Reading a nanobody interface through its mutations

The target is an excisionase-family DNA binding domain from Cetobacterium.

Target sequence: MKKSFIKEHLGGKNDLITVAELSDALLISKKTVYRMIKNNKVDSIKLGGYYAIKTSSAKKLIKGGI

Starting nanobody, numbered sequentially rather than by an antibody scheme: EVQLVESGGGLVQPGGSLRLSCAASGFTDPWIYMGWFRQAPGQEREFVALIVIGVDFLDYEDSAKGRFTISRDNAKNTVYLQMNSLKPEDTGVYFCAALTYSSRTGRASKYWGQGTQVTVSS

Structure prediction before any mutation:
Amino acid sequence: MKKSFIKEHLGGKNDLITVAELSDALLISKKTVYRMIKNNKVDSIKLGGYYAIKTSSAKKLIKGGI
Amino acid sequence: EVQLVESGGGLVQPGGSLRLSCAASGFTDPWIYMGWFRQAPGQEREFVALIVIGVDFLDYEDSAKGRFTISRDNAKNTVYLQMNSLKPEDTGVYFCAALTYSSRTGRASKYWGQGTQVTVSS
Repeated sequence: MKKSFIKEHLGGKNDLITVAELSDALLISKKTVYRMIKNNKVDSIKLGGYYAIKTSSAKKLIKGGI
Repeated sequence: EVQLVESGGGLVQPGGSLRLSCAASGFTDPWIYMGWFRQAPGQEREFVALIVIGVDFLDYEDSAKGRFTISRDNAKNTVYLQMNSLKPEDTGVYFCAALTYSSRTGRASKYWGQGTQVTVSS
């Protein structure tokens, strides 16, 4: 049984998180995160070869799972 | 006690269909996703399909896309995998998985079922 500390990834002071950080927070593959980006299921921006995900968008993903 | 129980596996001919069910019980935290993984003998467990509930996103591994459909029945706390056009390479143990989130602790927890065997005879 694996656990993730979502509040440590999404509850911080940054407006942006990495694909790797969301992958770790949700215990899902980076491929799935990239597919969510491609399908506009999370808000992201591309910066110098990296994707950054808006923390507010990631929080909506978790809250909407109610 | 938290449990995920798979059913619906079996032996089927190539080109056939199966519908897997995963019944969830004992969960008190809301769900982030539910999904299916599979494991062939001597191989690592691999992703098949999942539903990310809060954003209504269905994701599939490449070979499953177009053949498999994941769905959920909220009233029964059950997730399904409809598998069509089955191939011998789909053979393996299929595991249900769920990720929950506790706002109280700020933690997510991932749970696995015991698995159901799917065998596609060539």

None of these binders has been made or tested; all structures and binding effects are computed predictions.

Trial 1. Does p.Ile32Val/p.Ala108Val do anything to the nanobody's binding? Result: yes, it greatly strengthens predicted binding and becomes the running best. In CDR1, the shorter Val32 keeps its contact with target Ile62 but lets go of Leu26. In CDR3, Val108 still touches target Ile6 and now reaches Leu27, while giving up a backbone hydrogen bond to Ser4. Binder Gly106 shifts its hydrogen bonding from target Ile6 and Lys7 to Ser4. Fuller hydrophobic packing may explain the gain, though neither mutation is tested alone.

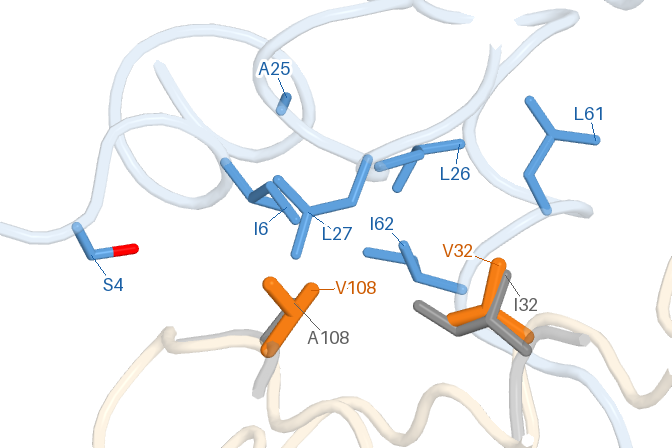
The p.Ile32Val/p.Ala108Val sites, with old side chains in gray, new ones in orange and target residues, including Ile6, Leu26, Leu27 and Ile62, in blue. Throughout, dashed lines are the polar contacts of just the one model drawn; some don't hold up in repeat predictions, and the text doesn't count them.

Trial 2. Does p.Arg107Pro/p.Val108Thr favour or disfavour binding? Result: it strongly disfavours binding in the model. Binder Arg107 lies against target Met1 and hydrogen-bonds to the Lys2 backbone; proline does neither. Binder Thr108 finds the backbone of target Ala25 but loses valine's packing with Ile6 and Leu27. Threonine has roughly valine's shape, so its hydroxyl may be a poor trade on this greasy patch.

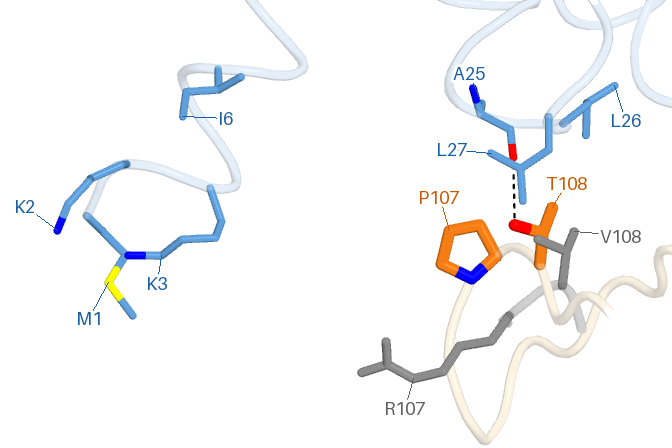
The p.Arg107Pro/p.Val108Thr sites with target Met1, Lys2, Ile6, Ala25 and Leu27.

Trial 3. Is p.Phe57Tyr/p.Arg107Glu a neutral change? Result: no, it is predicted to be very detrimental. In the running best, Phe57 of CDR2 nestles among target Arg35, Met36, Asn39 and Lys41. Tyrosine adds a hydroxyl that may not fit there, while glutamate reverses the charge facing the target's N-terminus. The variant cannot be placed reliably, so its contacts are unknown.

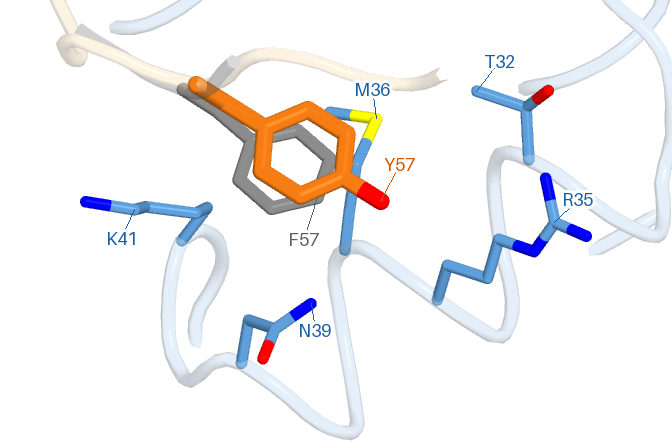
The p.Phe57Tyr site among target Arg35, Met36, Asn39 and Lys41.

Trial 4. Is the effect of p.Val32Tyr/p.Val55Ile on affinity positive, negative or null? Result: negative, with a large predicted loss. Both larger residues touch more of the target: Tyr32 adds target Leu26 and Ile28, and Ile55 adds target Met36 and Lys60. However, binder Tyr33 loses its hydrogen bond to the backbone of target Leu27, and binder Asp59 parts from target Thr32. The added bulk seems to displace useful polar contacts.

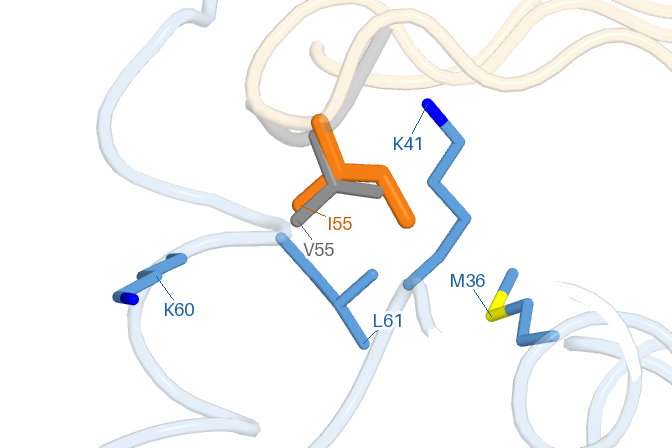
The p.Val55Ile site with target Met36, Lys41, Lys60 and Leu61.

Trial 5. Does p.Val55Trp/p.Asp59Glu change binding at all? Result: yes, it sharply weakens predicted binding. In CDR2, Val55 rests against target Lys41 and Leu61, while Asp59 hydrogen-bonds to target Thr32 and forms a salt bridge with Arg35. Tryptophan may be too big, and glutamate, though still acidic, too long. With no dependable structure for the variant, both ideas remain guesses.

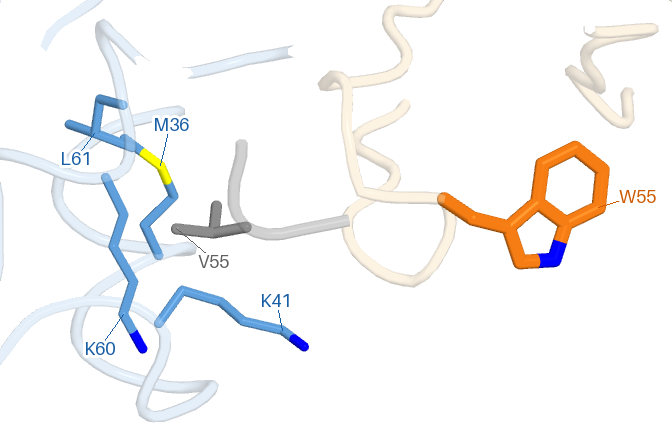
The p.Val55Trp mutation laid onto the earlier design's pose, near target Met36, Lys41 and Leu61.

Trial 6. Does p.Phe57Tyr/p.Val108Thr help or hinder binding? Result: it is expected to hinder it severely, and no clear binding arrangement emerges. Each mutation puts a hydroxyl on a nonpolar side chain, one facing target Met36, the other target Ile6 and Leu27. Burying hydroxyls costs their bonds to water, a plausible penalty at either site.

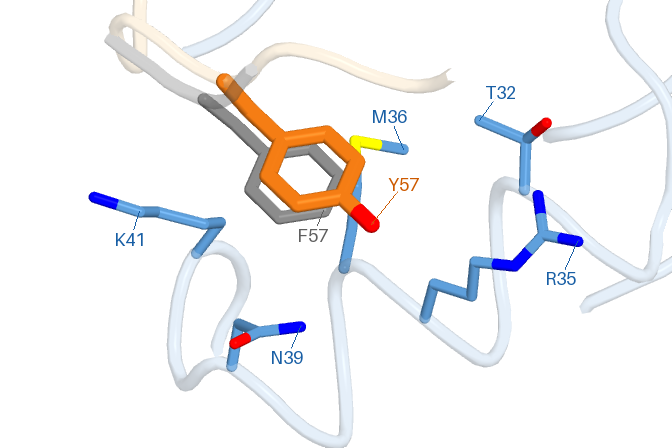
The p.Phe57Tyr site beside target Thr32, Arg35, Met36, Asn39 and Lys41.

Trial 7. Is p.Trp31Phe/p.Tyr101Trp neutral as far as binding goes? Result: no, it is detrimental in the model. Binder Trp31 leans on target Ile66, whereas phenylalanine only grazes Gly65. Binder Trp101 keeps tyrosine's contact with target Ile62 but exchanges Ile6 for Lys63. Both positions stay aromatic, yet each loses a hydrophobic partner, which may account for the decline.

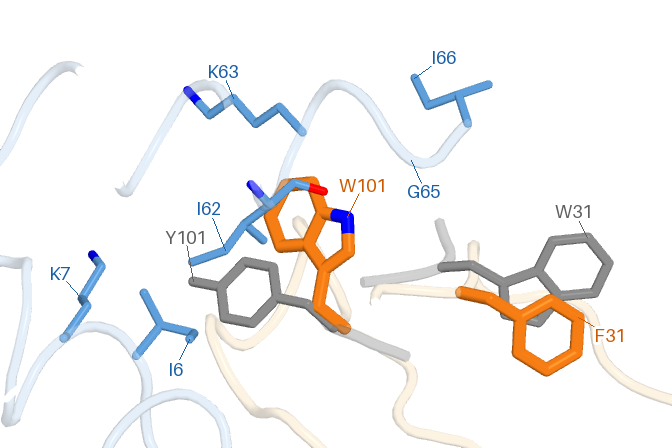
The p.Trp31Phe/p.Tyr101Trp sites with target Ile6, Ile62, Lys63, Gly65 and Ile66.

Trial 8. Is the effect of p.Ser103Gly/p.Arg104Leu positive, negative or null? Result: negative for predicted affinity. Both original CDR3 residues merely brush target Lys7. Leucine still does, and glycine makes no lasting contact. These small differences do not explain the loss, although glycine could make the loop floppier.

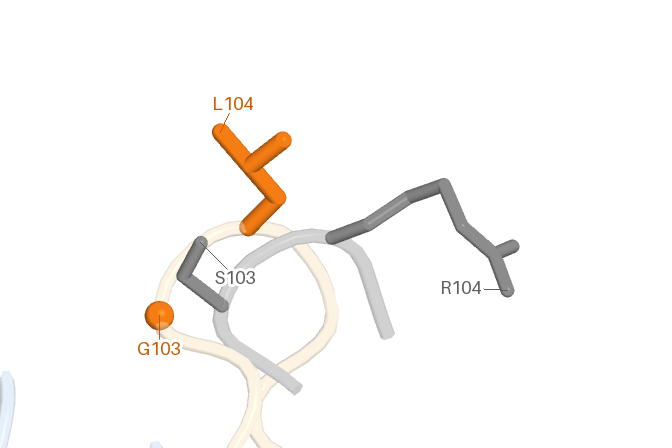
The p.Ser103Gly/p.Arg104Leu sites, with no target residue near enough to draw.

Trial 9. Does p.Trp31Ile/p.Val32Ile do anything to binding? Result: yes, modelled binding is much weaker. Binder Ile31 replaces tryptophan's packing against target Ile66 with a backbone hydrogen bond, and binder Ile32 touches target Ile62 just as valine does. Nearby, binder Pro30 gains target Gly65 and Ile66, while binder Ile53 loses target Gly64. This reshuffling offers no clear reason for so large a drop.

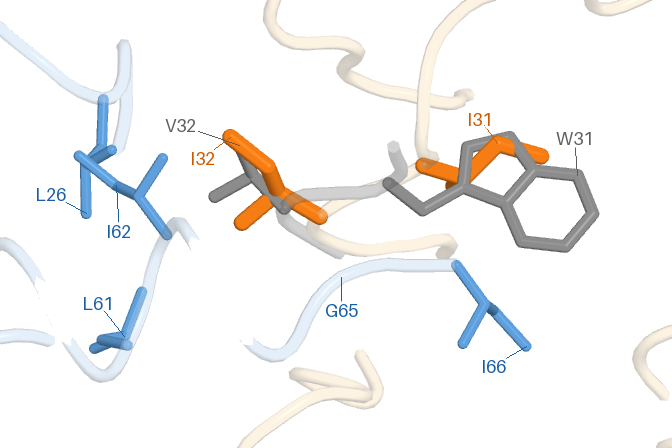
The p.Trp31Ile/p.Val32Ile sites with target Leu26, Ile62, Gly65 and Ile66.

Trial 10. Does p.Trp31Leu/p.Phe57Leu favour or disfavour binding? Result: it is predicted to disfavour it heavily. Leucines replace the rings that meet target Ile66 and the patch around Met36, and the modelled complex becomes too uncertain to read. Hydrophobicity alone may not substitute for a broad, flat surface, particularly at the well-surrounded binder position 57.

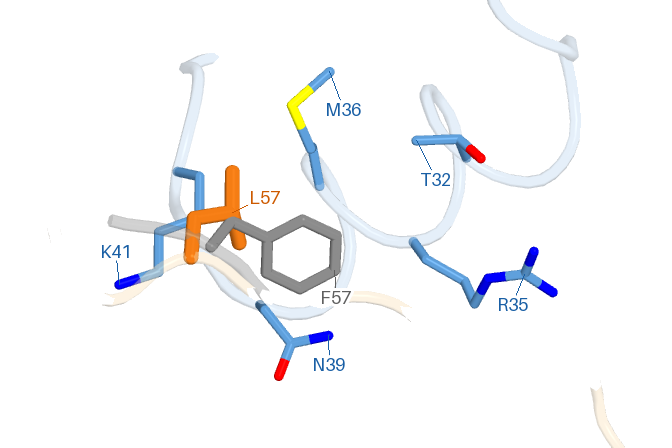
The p.Phe57Leu mutation laid onto the earlier design's pose, among target Arg35, Met36, Asn39 and Lys41.

Trial 11. Is p.Trp31Tyr/p.Tyr101Val a neutral change? Result: no, it harms predicted binding. Binder Tyr31 gives up target Ile66 and only skims Leu61, Gly64 and Gly65. Binder Val101 retains target Ile62 but no longer reaches Ile6. Tryptophan loses that same contact in trial 7, suggesting that Tyr101 is useful because it spans both isoleucines, though position 31 changes in both trials too.

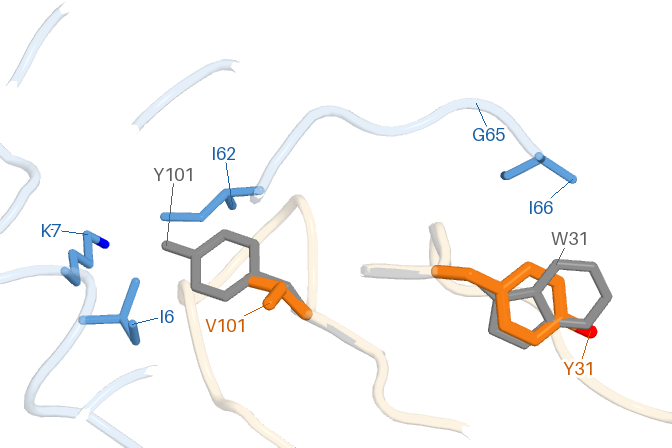
The p.Trp31Tyr/p.Tyr101Val sites with target Ile6, Ile62, Gly65 and Ile66.

Trial 12. Is p.Val32Leu/p.Val55Glu positive, negative or null for affinity? Result: strongly negative, as computed, with no trustworthy placement on the target. Leucine adds bulk beside target Ile62. Glutamate might seem a good partner for target Lys41, but the valine it replaces also lies against target Leu61, where a charge is probably unwelcome.

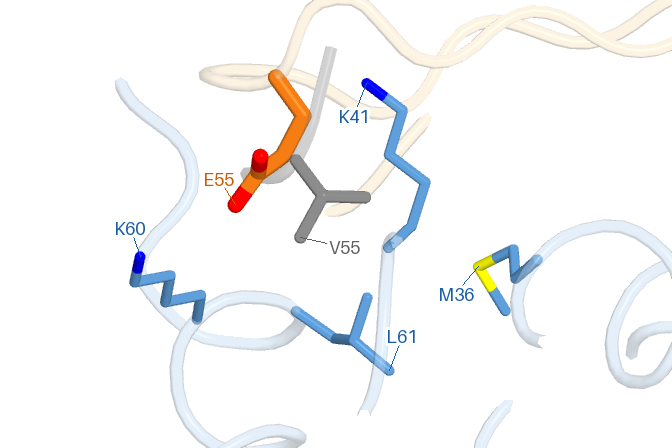
The p.Val55Glu mutation laid onto the earlier design's pose, near target Lys41, Lys60 and Leu61.

Trial 13. Does p.Met34Val/p.Gly54Ala affect binding at all? Result: yes, it strengthens predicted binding, and both mutations join the running best. In CDR2, Gly54 hardly reaches target Lys60 and Gly64, whereas alanine settles against Leu61. That added nonpolar contact may outweigh the loss of binder Trp31's packing with target Ile66 and binder Gly106's bond to target Ser4. Neither residue at position 34 of CDR1 holds a target contact, so any contribution there is presumably indirect.

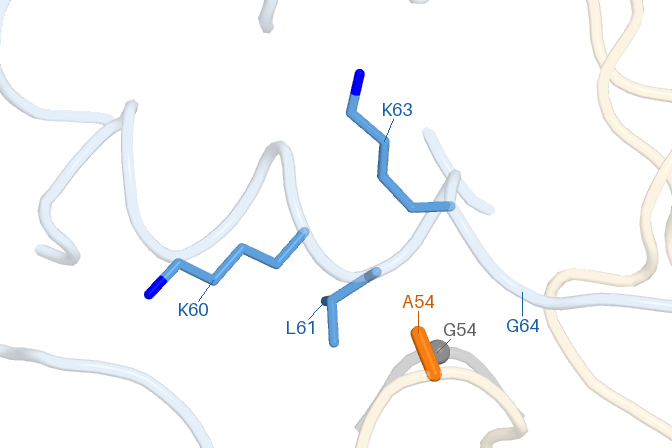
The p.Gly54Ala site with target Lys60, Leu61, Lys63 and Gly64.

Trial 14. Does p.Tyr33Pro/p.Asp59Leu work for or against binding? Result: heavily against it in the prediction, which finds no convincing complex. Proline cannot supply binder Tyr33's hydrogen bond to the backbone of target Leu27, and it may distort CDR1. Leucine can replace neither aspartate's hydrogen bond to target Thr32 nor its salt bridge with Arg35.

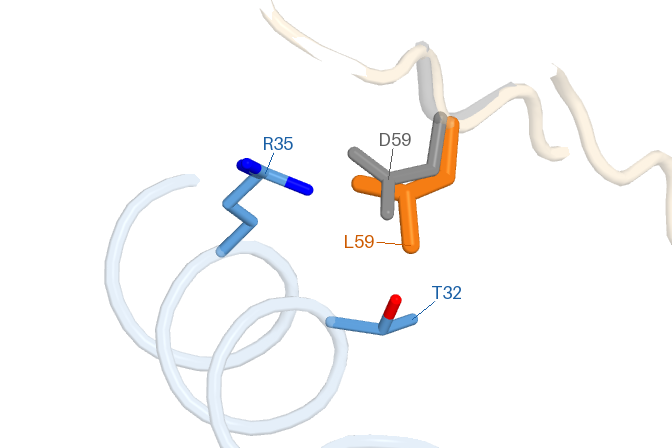
The p.Asp59Leu mutation laid onto the earlier design's pose, beside target Thr32 and Arg35.

Trial 15. Is p.Phe57Met/p.Asp59Tyr neutral for binding? Result: no, it is expected to be highly detrimental. Both original residues grip the target helix carrying Arg35. Methionine swaps a rigid ring for a flexible chain, and tyrosine swaps a compact charge for neutral bulk. The new contacts cannot be assigned with confidence, but this part of CDR2 appears to tolerate little change.

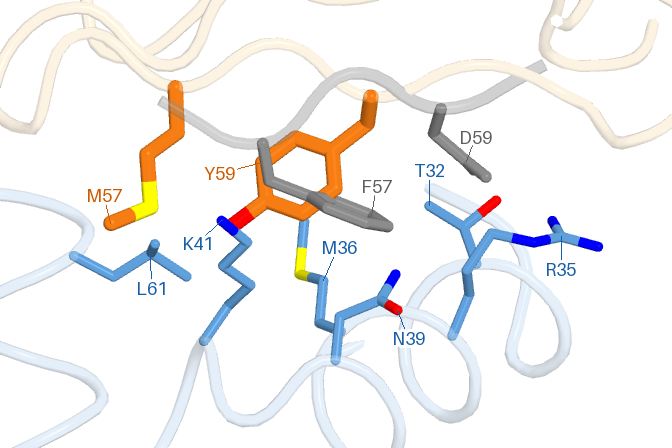
The p.Phe57Met/p.Asp59Tyr sites with target Thr32, Arg35, Met36, Asn39 and Lys41.

Trial 16. Is the effect of p.Trp31Ile/p.Ile53Leu positive, negative or null? Result: about null for predicted affinity, so the running best stands. Binder Ile31 keeps the backbone hydrogen bond that Trp31 now makes with target Gly65, and it also touches target Ile66. With leucine, binder position 53 moves from target Gly64 to Gly65 and Ile66. The target's tail seems accommodating. This hints that Ile32 is the greater problem in trial 9, although the backgrounds differ.

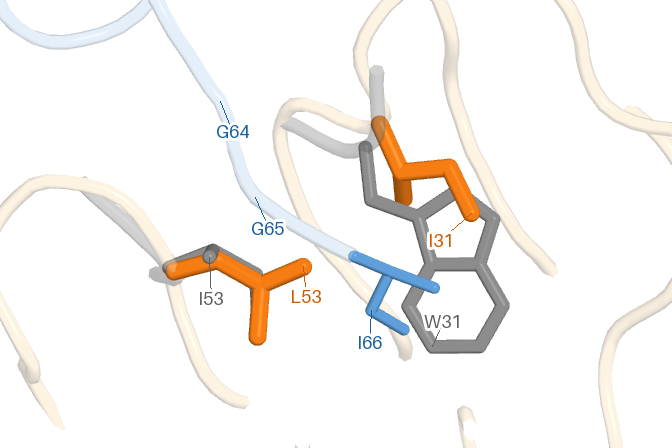
The p.Trp31Ile/p.Ile53Leu sites with target Gly64, Gly65 and Ile66.

Trial 17. Does p.Tyr33Asn/p.Leu99Gly do anything to binding? Result: yes, it strengthens modelled binding, and the pair is carried forward. Binder Asn33 stays against target Ile28, but its hydrogen bond goes to the backbone of Leu26 instead of Leu27. In CDR3, Gly99 gives up leucine's packing with target Leu26 and Leu27, while binder Val108 picks up Leu26. Binder Val32 loses target Leu26 and Ile62. Shedding contacts does not itself explain a gain; perhaps the smaller residues together relieve crowding.

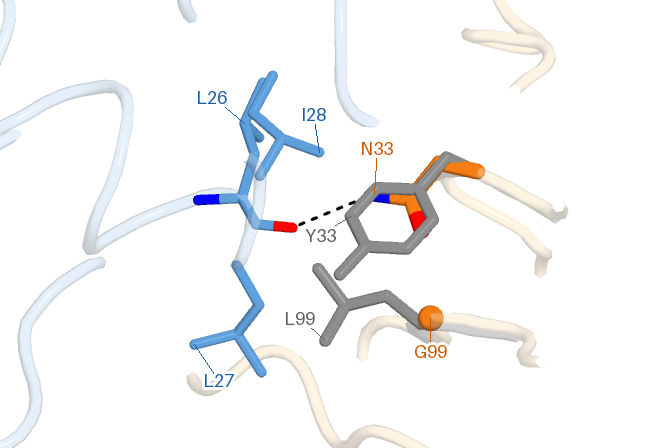
The p.Tyr33Asn/p.Leu99Gly sites with target Leu26, Leu27 and Ile28.

Trial 18. Does p.Val52Pro/p.Arg107Leu favour or disfavour binding? Result: it strongly disfavours predicted binding, leaving the nanobody's position uncertain. In the running best, binder Val52 meets target Met36, and binder Arg107 lies along target Lys3. Proline could bend CDR2 out of shape, and leucine may be ill suited to the target's lysine-rich N-terminus.

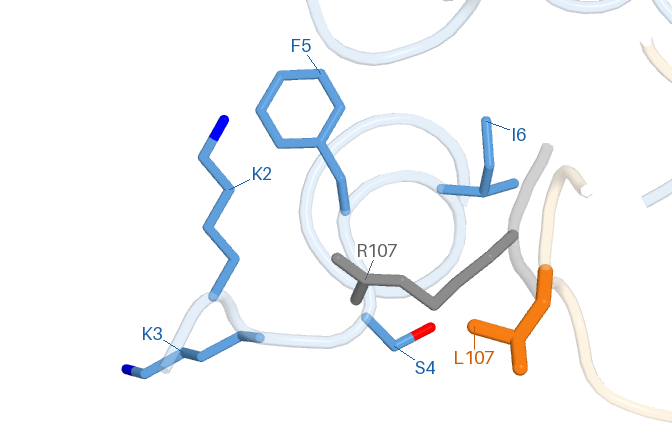
The p.Arg107Leu mutation laid onto the earlier design's pose, alongside target Lys2 through Ile6.

Trial 19. Is p.Leu50Phe/p.Ile53Thr a neutral change? Result: no, the computed effect is very detrimental. In CDR2, Phe50 touches target Ile28 as leucine does, and position 53 has no persistent target contact before or after. The contacts leave the loss unexplained, though the larger ring could crowd its neighbours.

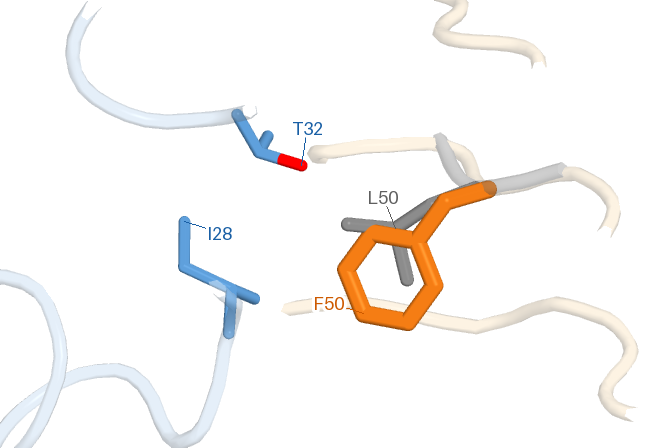
The p.Leu50Phe site with target Ile28 and Thr32.

The overall best is the design from trial 17, carrying p.Ile32Val/p.Tyr33Asn/p.Met34Val/p.Gly54Ala/p.Leu99Gly/p.Ala108Val. It is predicted to bind far better than the start, and its interface is modelled with confidence.

Final sequence: EVQLVESGGGLVQPGGSLRLSCAASGFTDPWVNVGWFRQAPGQEREFVALIVIAVDFLDYEDSAKGRFTISRDNAKNTVYLQMNSLKPEDTGVYFCAAGTYSSRTGRVSKYWGQGTQVTVSS

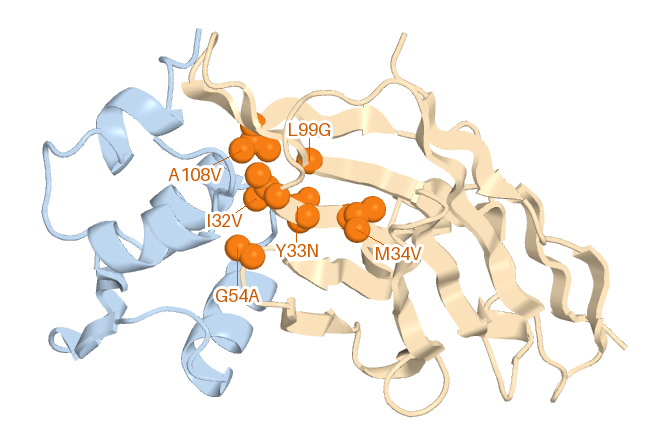
The whole final complex, with the target in pale blue, the binder in pale orange and side chains that differ from the start as orange spheres.

What does this target want from a binder? The predictions favour closely fitted hydrophobic packing with well-placed polar contacts. In CDR2, that means a plain aromatic ring, Phe57, among target Arg35, Met36, Asn39 and Lys41, and a short acid, Asp59, for target Thr32 and Arg35. Modest aliphatic residues fill in around them: Leu50 on target Ile28, Val52 on target Met36, and Ala54 and Val55 on target Leu61.

In CDR3, they favour Tyr101 spanning target Ile6 and Ile62, and nonpolar Val108 on target Leu26 and Leu27. The backbones of those two leucines form hydrogen bonds with binder Asn33 and Lys110 respectively, though Lys110 is never varied. Smaller residues do well nearby, with Val32 and the pairing of Asn33 with Gly99.

The predictions argue against replacing binder Phe57 or Asp59, adding bulk at 32, 50 or 55, placing a charge at 55 or a hydroxyl at 108, and putting proline at contact positions. Because every mutation comes with a partner, these preferences are inferences, best supported where several trials agree: keep valine at 32 and 55, phenylalanine at 57 and aspartate at 59.